Client: The target is a DUF4402 domain-containing protein from Polaribacter.

Target sequence: MKSLYKYDTYIKLLFLVALCYTKKTSGQPPVLPQRAITVYASQNLNFGLFYDSDGSGGSVTLDSQGNRTVTGTINTLPSYPGTPALFEIKLCQGRAITISYQPTSILTAANGDEIILEIGPTQKGGNGAVFATENNCNFITILRVGGTLIIPPNTKAGIFSGDFEISFDQQ

Starting minibinder: MKMDGTVFVFDAKNPRLIKAIEAAFKDINEEVDDPEEKRKAFFAVAKLILEKYDDDDDDDDFKPKRFFLVNVFPRQ

The two are predicted to dock like this:
């Protein structure tokens, strides 16, 4: 065969890919001035103490105002109530903040059992919400964030762990 | 900002143990200011409860209540 045709095609394809990379890198936008934003988490999200009376599962929702509601066979203990997360946000130069977060996170135990954590909605709205702030370093905006914990049937005793991220971007 | 979620799940049948668990977690939540030390204290108490419950639970006819304590802490 004239047998290097596949080889020649491969080399030409690599060359075309290289040309695409050089063309993609042209036209970088200028760097815009940065605005300072400071976020301090002053209160953790805490669902308080609750129990499942027969193991059928359910949920506990803590709204952004601190009220707990439950579904299924979940019951709360009033002596240890929950609290929403509190974020203290300062935006010295800017007009608005966009909130973004992973809405669902999995908390996992060593045995592979899972508990589902749903973040939000926040006091200012759900994932992707935008709200105006004071353009003033002396003003601190308080943001409350609630959530929902979903408990499967027959969840075993143990320690469940996971992580998530919440982002605040200035406009 | 990264956040850590932790759920402690306990089986408890004895009302005195349940009250003691509630008091211990409430005291840590109110008296420990540093988030990392608070997390360590919660883990220490939770481990102790889980070890003791496993050793003491031999009553097949008594159904335990499953308790949940969830804390989401900022991670610096």
């Amino acid at each position: 065969m004239k047998s290097l045709y596949k080889y020649d095609t491969y080399i030409k394809l690599l060359f075309l890919v290289a040309l695409c990379y050089t063309k993609k890198t042209s036209g970088q936008p200028p760097v815009l001035p940065q605005r300072a934003i400071t976020v301090y988490a002053s209160q953790n999200l805490n669902f308080g103490l609750f129990y499942d009376s027969d193991g059928s599962g359910g949920s506990v929702t803590l709204d952004s105002q601190g009220n707990r509601t439950v579904t299924g066979t979940i019951n709360t203990l009033p002596s240890y109530p929950g609290t929403p997360a509190l974020f203290e946000i300062k935006l010295c130069q800017g007009r608005a903040i966009t909130i973004s977060y992973q809405p669902t996170s999995i908390l996992t135990a060593a045995n592979g059992d899972e508990i589902i954590l749903e973040i939000g909605p926040t006091q200012k709205g759900g994932n992707g919400a935008v709200f105006a702030t004071e353009n003033n370093c002396n003003f601190i905006t308080i943001l409350r964030v609630g959530g929902t914990l979903i408990i499967p049937p027959n969840t075993k005793a143990g320690i469940f762990s996971g992580d998530f991220e919440i982002s605040f971007d200035q406009q | 900002m990264k956040m850590d979620g932790t759920v402690f799940v306990f089986d408890a049948k004895n009302p005195r143990l349940i009250k003691a668990i509630e008091a211990a977690f409430k005291d840590i939540n109110e008296e420990v200011d540093d988030p990392e030390e608070k997390r360590k204290a919660f883990f220490a108490v939770a481990k102790l409860i889980l070890e003791k419950y496993d050793d003491d639970d031999d009553d097949d006819d008594f159904k335990p209540k499953r308790f949940f304590l969830v804390n989401v802490f900022p991670r610096q």

Consultant: Every structure and binding effect discussed here is predicted, not measured.

Client: What does the binder mutation E22R do to the interaction?

Consultant: It is predicted to loosen it. E22, on the binder's first helix, lies against target L49 and hydrogen-bonds to target S79. A longer, positive arginine may not reproduce that fit, though the mutant's placement is too uncertain to tell. The starting design remains the template.

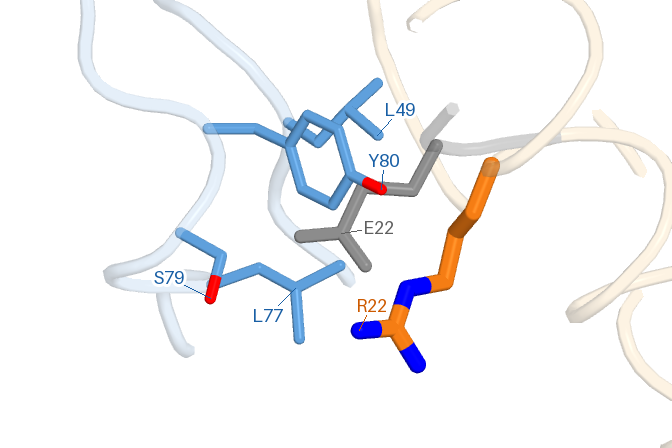
E22R near target L49, L77, S79 and Y80, with the old side chain gray, the new one orange and target residues blue. In every panel, a dashed line is a polar contact in that particular model; the text goes by what most predictions agree on, which may be fewer bonds.

Client: Judge F25M with L69N: does binding drop?

Consultant: Yes, predicted binding drops sharply, with no reliable docking. In the template, L69 on the second strand rests against target Y80, which F25 on the first helix only grazes. Polar asparagine may spoil that greasy contact, but either mutation could be responsible. Neither is kept.

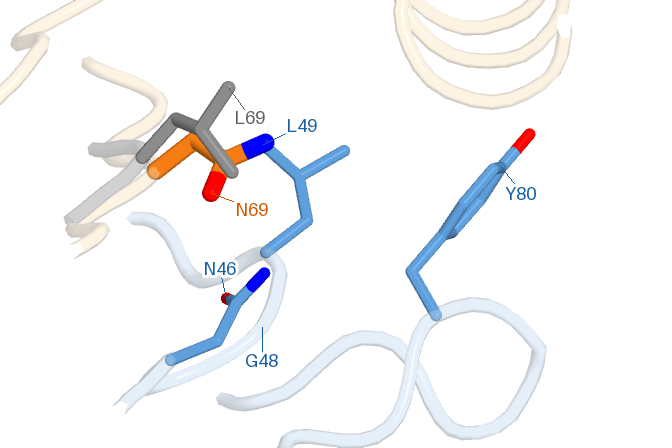
L69N beside target N46, G48, L49 and Y80.

Client: Is V70A likely to make the binder stickier?

Consultant: Yes, likely much stickier. Position 70, on the second strand, keeps its backbone hydrogen bond and packing with target F47, while losing touch with target L149. Elsewhere, binder F10, V72 and P74 gain contacts with target L49, L117 and N44 respectively, though binder F8 leaves target I159. The smaller side chain may let the strand settle better. This becomes the template.

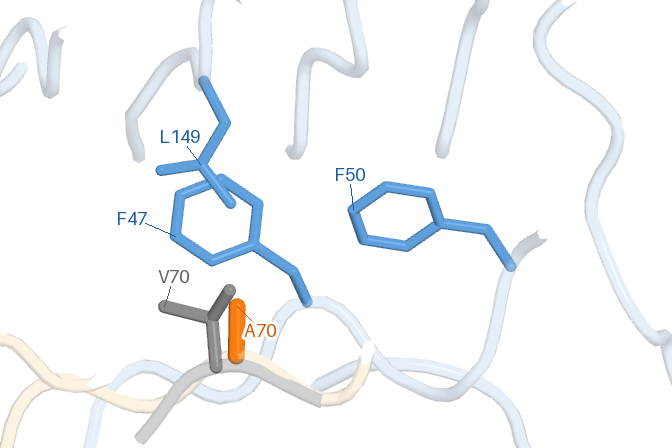
V70A among target F47, F50 and L149.

Client: What happens if I introduce F10M and F68L?

Consultant: Predicted binding decreases steeply, and the complex becomes uncertain. F10, on the first strand, contacts target L49. F68, on the second, pairs its backbone with target F50 and nestles against target F50, I151 and T155. Losing both rings probably leaves hydrophobic space unfilled, but their effects cannot be separated. The template stays.

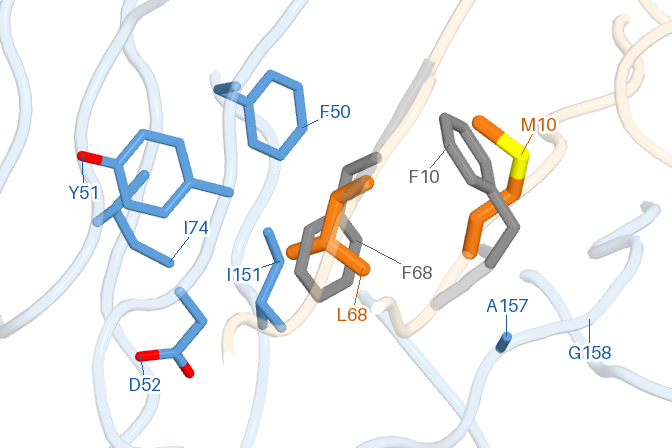
F68L and F10M with target F50, Y51, I151 and A157.

Client: Is N29D with Q76Y better, worse or a tie?

Consultant: Better, by prediction. N29, on the first helix, only brushes target N44, N46 and Y80, whereas D29 packs and hydrogen-bonds with that Y80. In the tail, Q76 skims target Y40 and A41, while Y76 hydrogen-bonds to the A41 backbone. Either new bond could help, and both mutations enter the template.

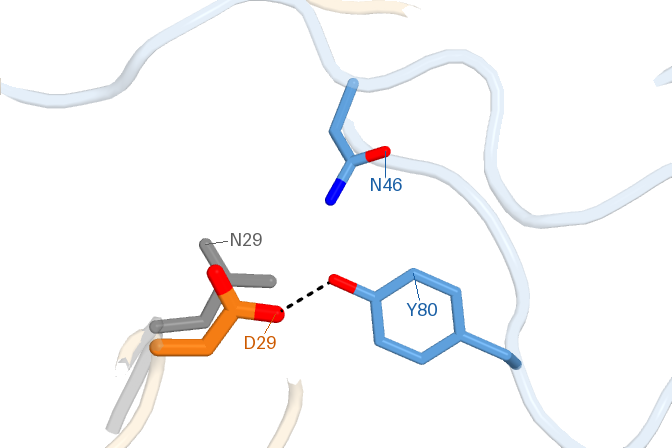
N29D near target N46 and Y80, with the old binder overlaid on the new pose.

Client: What does A70S do to the interaction?

Consultant: It is predicted to loosen it greatly. Serine still hydrogen-bonds to the backbone of target F47, but alanine's packing against target F47 and L149, which this template has, disappears. A hydroxyl probably suits that oily spot poorly. Together with the valine result, this suggests a need for something both small and nonpolar. A70 stays.

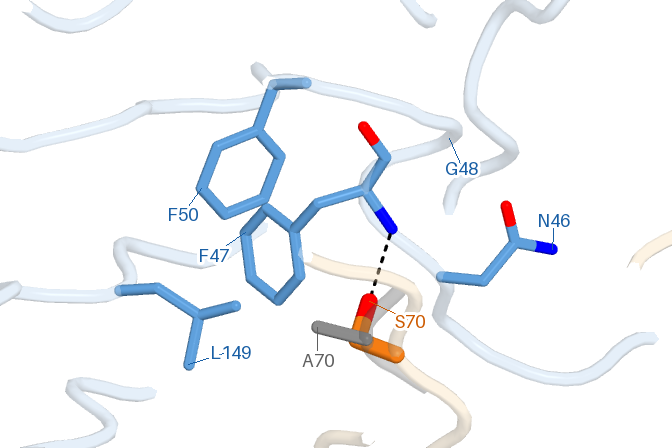
A70S among target F47, F50 and L149.

Client: Does binding drop with G5A and R75K?

Consultant: No, it is predicted to hold about steady. A5 keeps the first strand's backbone bond to target G162 and adds contact with target L107. In the tail, K75 preserves arginine's salt bridge to target D163, as its positive charge allows. Other contacts come and go, and the template is unchanged.

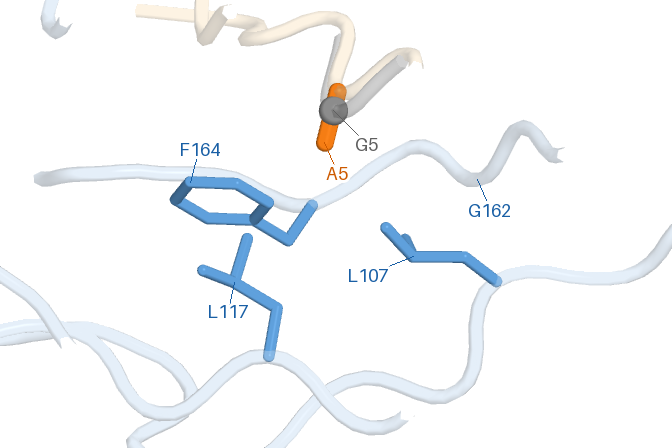
G5A near target L107, L117, G162 and F164.

Client: Is I49L likely to make it stickier?

Consultant: No, likely less sticky. I49, on the second helix, lightly touches target L14, while leucine makes no lasting target contact. Binder M1 also loses target Y40. These small differences do not clearly explain the decline. I49 stays.

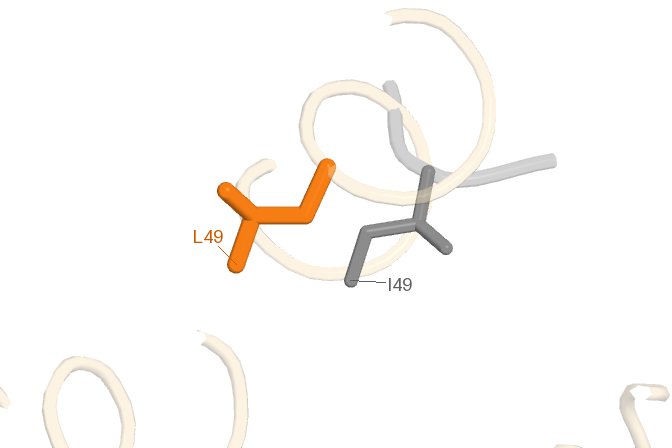
I49L with the old binder overlaid on the new pose and no target residue close enough to draw.

Client: What happens with V7A and Y53M?

Consultant: Predicted binding decreases greatly, leaving no dependable pose. V7, on the first strand, bonds through its backbone to target F160 and fits against target I115 and L149. Loop residue Y53 has no consistent target contact. Shrinking V7 is the more obvious suspect, but Y53 could matter to the binder's fold. Neither mutation is kept.

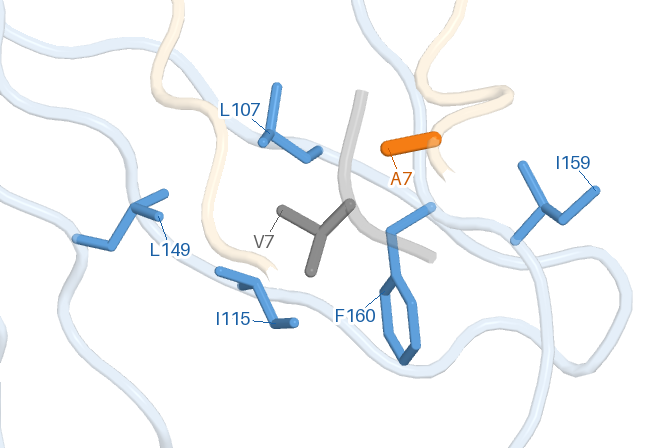
V7A near target L107, I115, L149 and F160, with the mutant overlaid on the template's pose.

Client: Better, worse or tie for F42D with R66P?

Consultant: Far worse in the prediction, with the binder's position unresolved. R66, on the second strand, pairs its backbone with target D52, hydrogen-bonds to the target T155 backbone and lies against target T155 and K156. Proline lacks a backbone NH and tends to break strand pairing. F42, on the second helix, merely grazes target Y80, but a charge there could also hurt. The template stands.

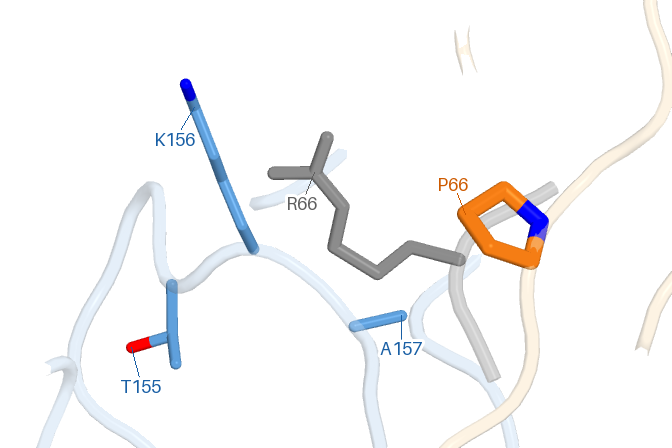
R66P beside target T155, K156 and A157.

Client: What does L69F do to the interaction?

Consultant: It loosens it greatly, according to the model. Leucine contacts target Y80, whereas phenylalanine lies against target G48 and L49 instead. Binder P35 also loses target S42 and Q43, and binder M1 loses target Y40. Shape seems to matter here as well as hydrophobicity, so L69 stays.

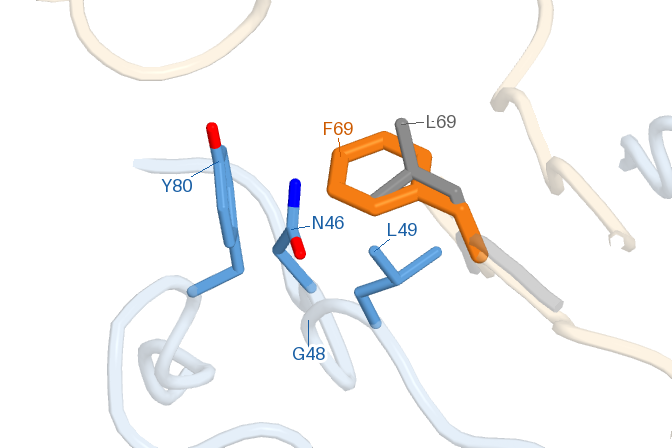
L69F among target N46, G48, L49 and Y80.

Client: Does binding drop with D4L and F73W?

Consultant: No, predicted binding climbs. D4, on the first strand, sits near the like charge of target D163. Leucine removes that likely repulsion while only skimming target S161, G162 and D163. On the second strand, W73 rests against target N44, as F73 does. Binder A41 also gains contact with target Y21, and binder D56 a salt bridge to target K6. Neither mutation can take sole credit, and both join the template.

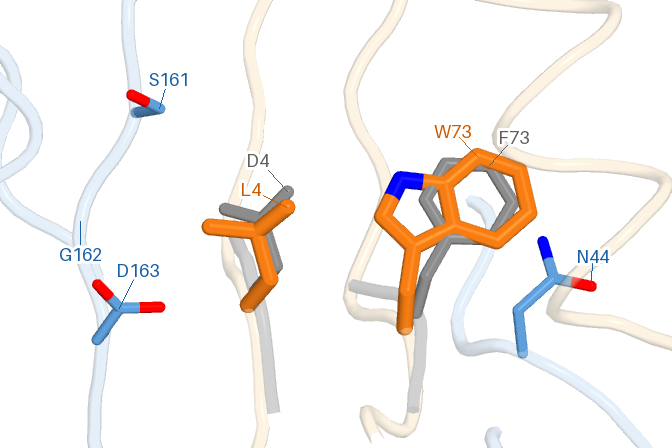
D4L and F73W with target N44, S161, G162 and D163.

Client: Is K65L likely to make it stickier?

Consultant: No, likely far less sticky, with no trustworthy placement. K65, on the second strand, lies against target Y51. Lysine can lay its long chain along a ring while keeping its charge in water, which branched leucine may fail to mimic. That contact alone hardly explains so large an effect. K65 stays.

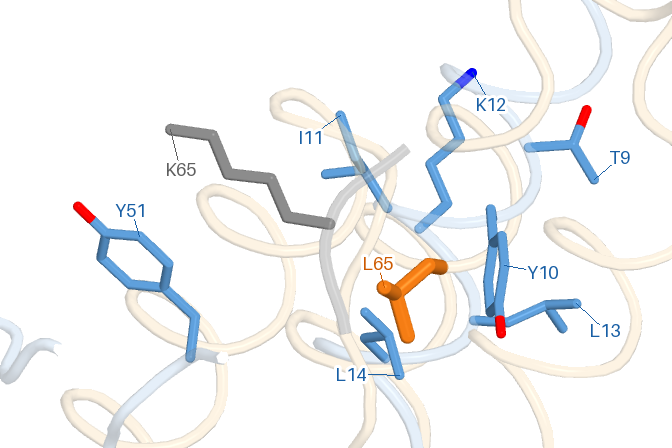
K65L near target Y10, L14 and Y51, with the mutant overlaid on the template's pose.

Client: And if K65L comes with R75K?

Consultant: Predicted binding again decreases steeply. Without a reliable pose, neither the template's contact with target Y51 nor its salt bridge to target D163 can be followed. K65L is enough to do this alone, and R75K appears tolerated alongside G5A, so position 65 is the likely cause. The template stays.

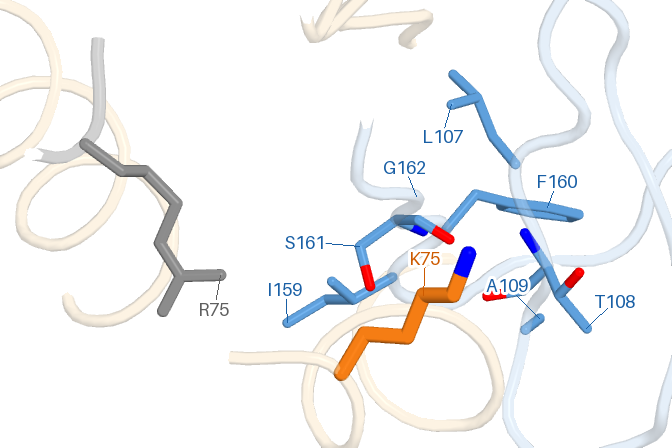
R75K near target F160, S161 and G162, with the mutant overlaid on the template's pose.

Client: Better, worse or tie for F42K?

Consultant: Predicted to be far worse. F42's faint contact with target Y80 disappears and the binder shifts, with its V9, N14 and A20 losing target K156, Y7 and I11 respectively. The ring may support the binder's own core, which would also fit the decline in the F42D mutant. F42 stays.

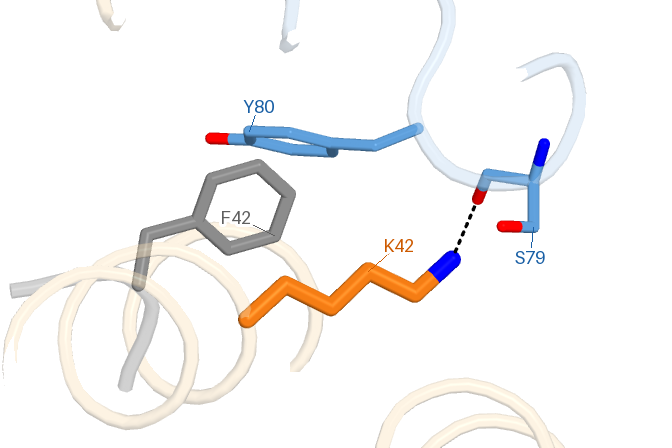
F42K near target S79 and Y80, with the old binder overlaid on the new pose.

Client: What do V32I and F43Y do to the interaction?

Consultant: Nothing notable; it is predicted to hold. Loop residue V32 brushes target Y21, T22 and K23, while isoleucine makes no persistent contact. On the second helix, Y43 grazes target I159 as F43 does, and also target S161. Binder D56 loses its salt bridge to target K6. These conservative swaps at the margins are not adopted.

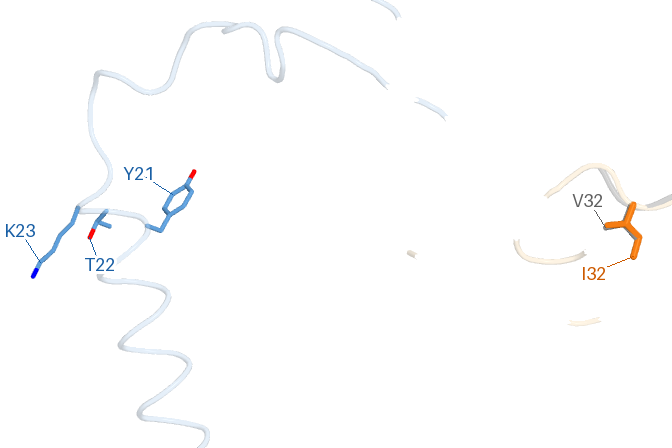
V32I near target Y21, T22 and K23.

Client: Which design is best overall?

Consultant: The template carrying D4L, N29D, V70A, F73W and Q76Y. It is predicted to bind far better than the start, with a confidently modelled interface.

Final sequence: MKMLGTVFVFDAKNPRLIKAIEAAFKDIDEEVDDPEEKRKAFFAVAKLILEKYDDDDDDDDFKPKRFFLANVWPRY

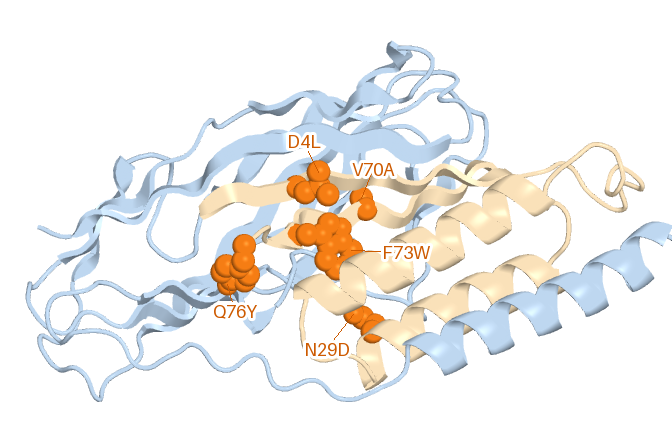
The final complex, with the target pale blue, the binder pale orange and side chains that differ from the start as orange spheres.

Client: What does this target want from a binder?

Consultant: The predictions favor two strands that pair backbone to backbone with the target and present hydrophobic side chains. Binder M1, M3, G5, V7 and V9 run along target G158 to I166. Binder R66, F68, A70 and V72 pair with target D52, F50, F47 and L45. The binder's helices add contacts with target Y80 and the target helix spanning K6 to Y21.

Single mutations give the clearest predicted preferences on the binder: small, nonpolar alanine at 70, leucine at 69, lysine at 65, glutamate at 22, isoleucine at 49 and phenylalanine at 42. Paired mutations suggest, less firmly, keeping V7, F10, F68 and a positive charge at 75, with a neutral residue at 4, a large aromatic at 73, and hydrogen-bonding partners at 29 and 76.

The predictions argue against extra bulk at 69, bulk or polarity at 70, arginine at 22, leucine at 65 and charge at 42. Proline in the paired strand and an acid facing target D163 are probably best avoided too.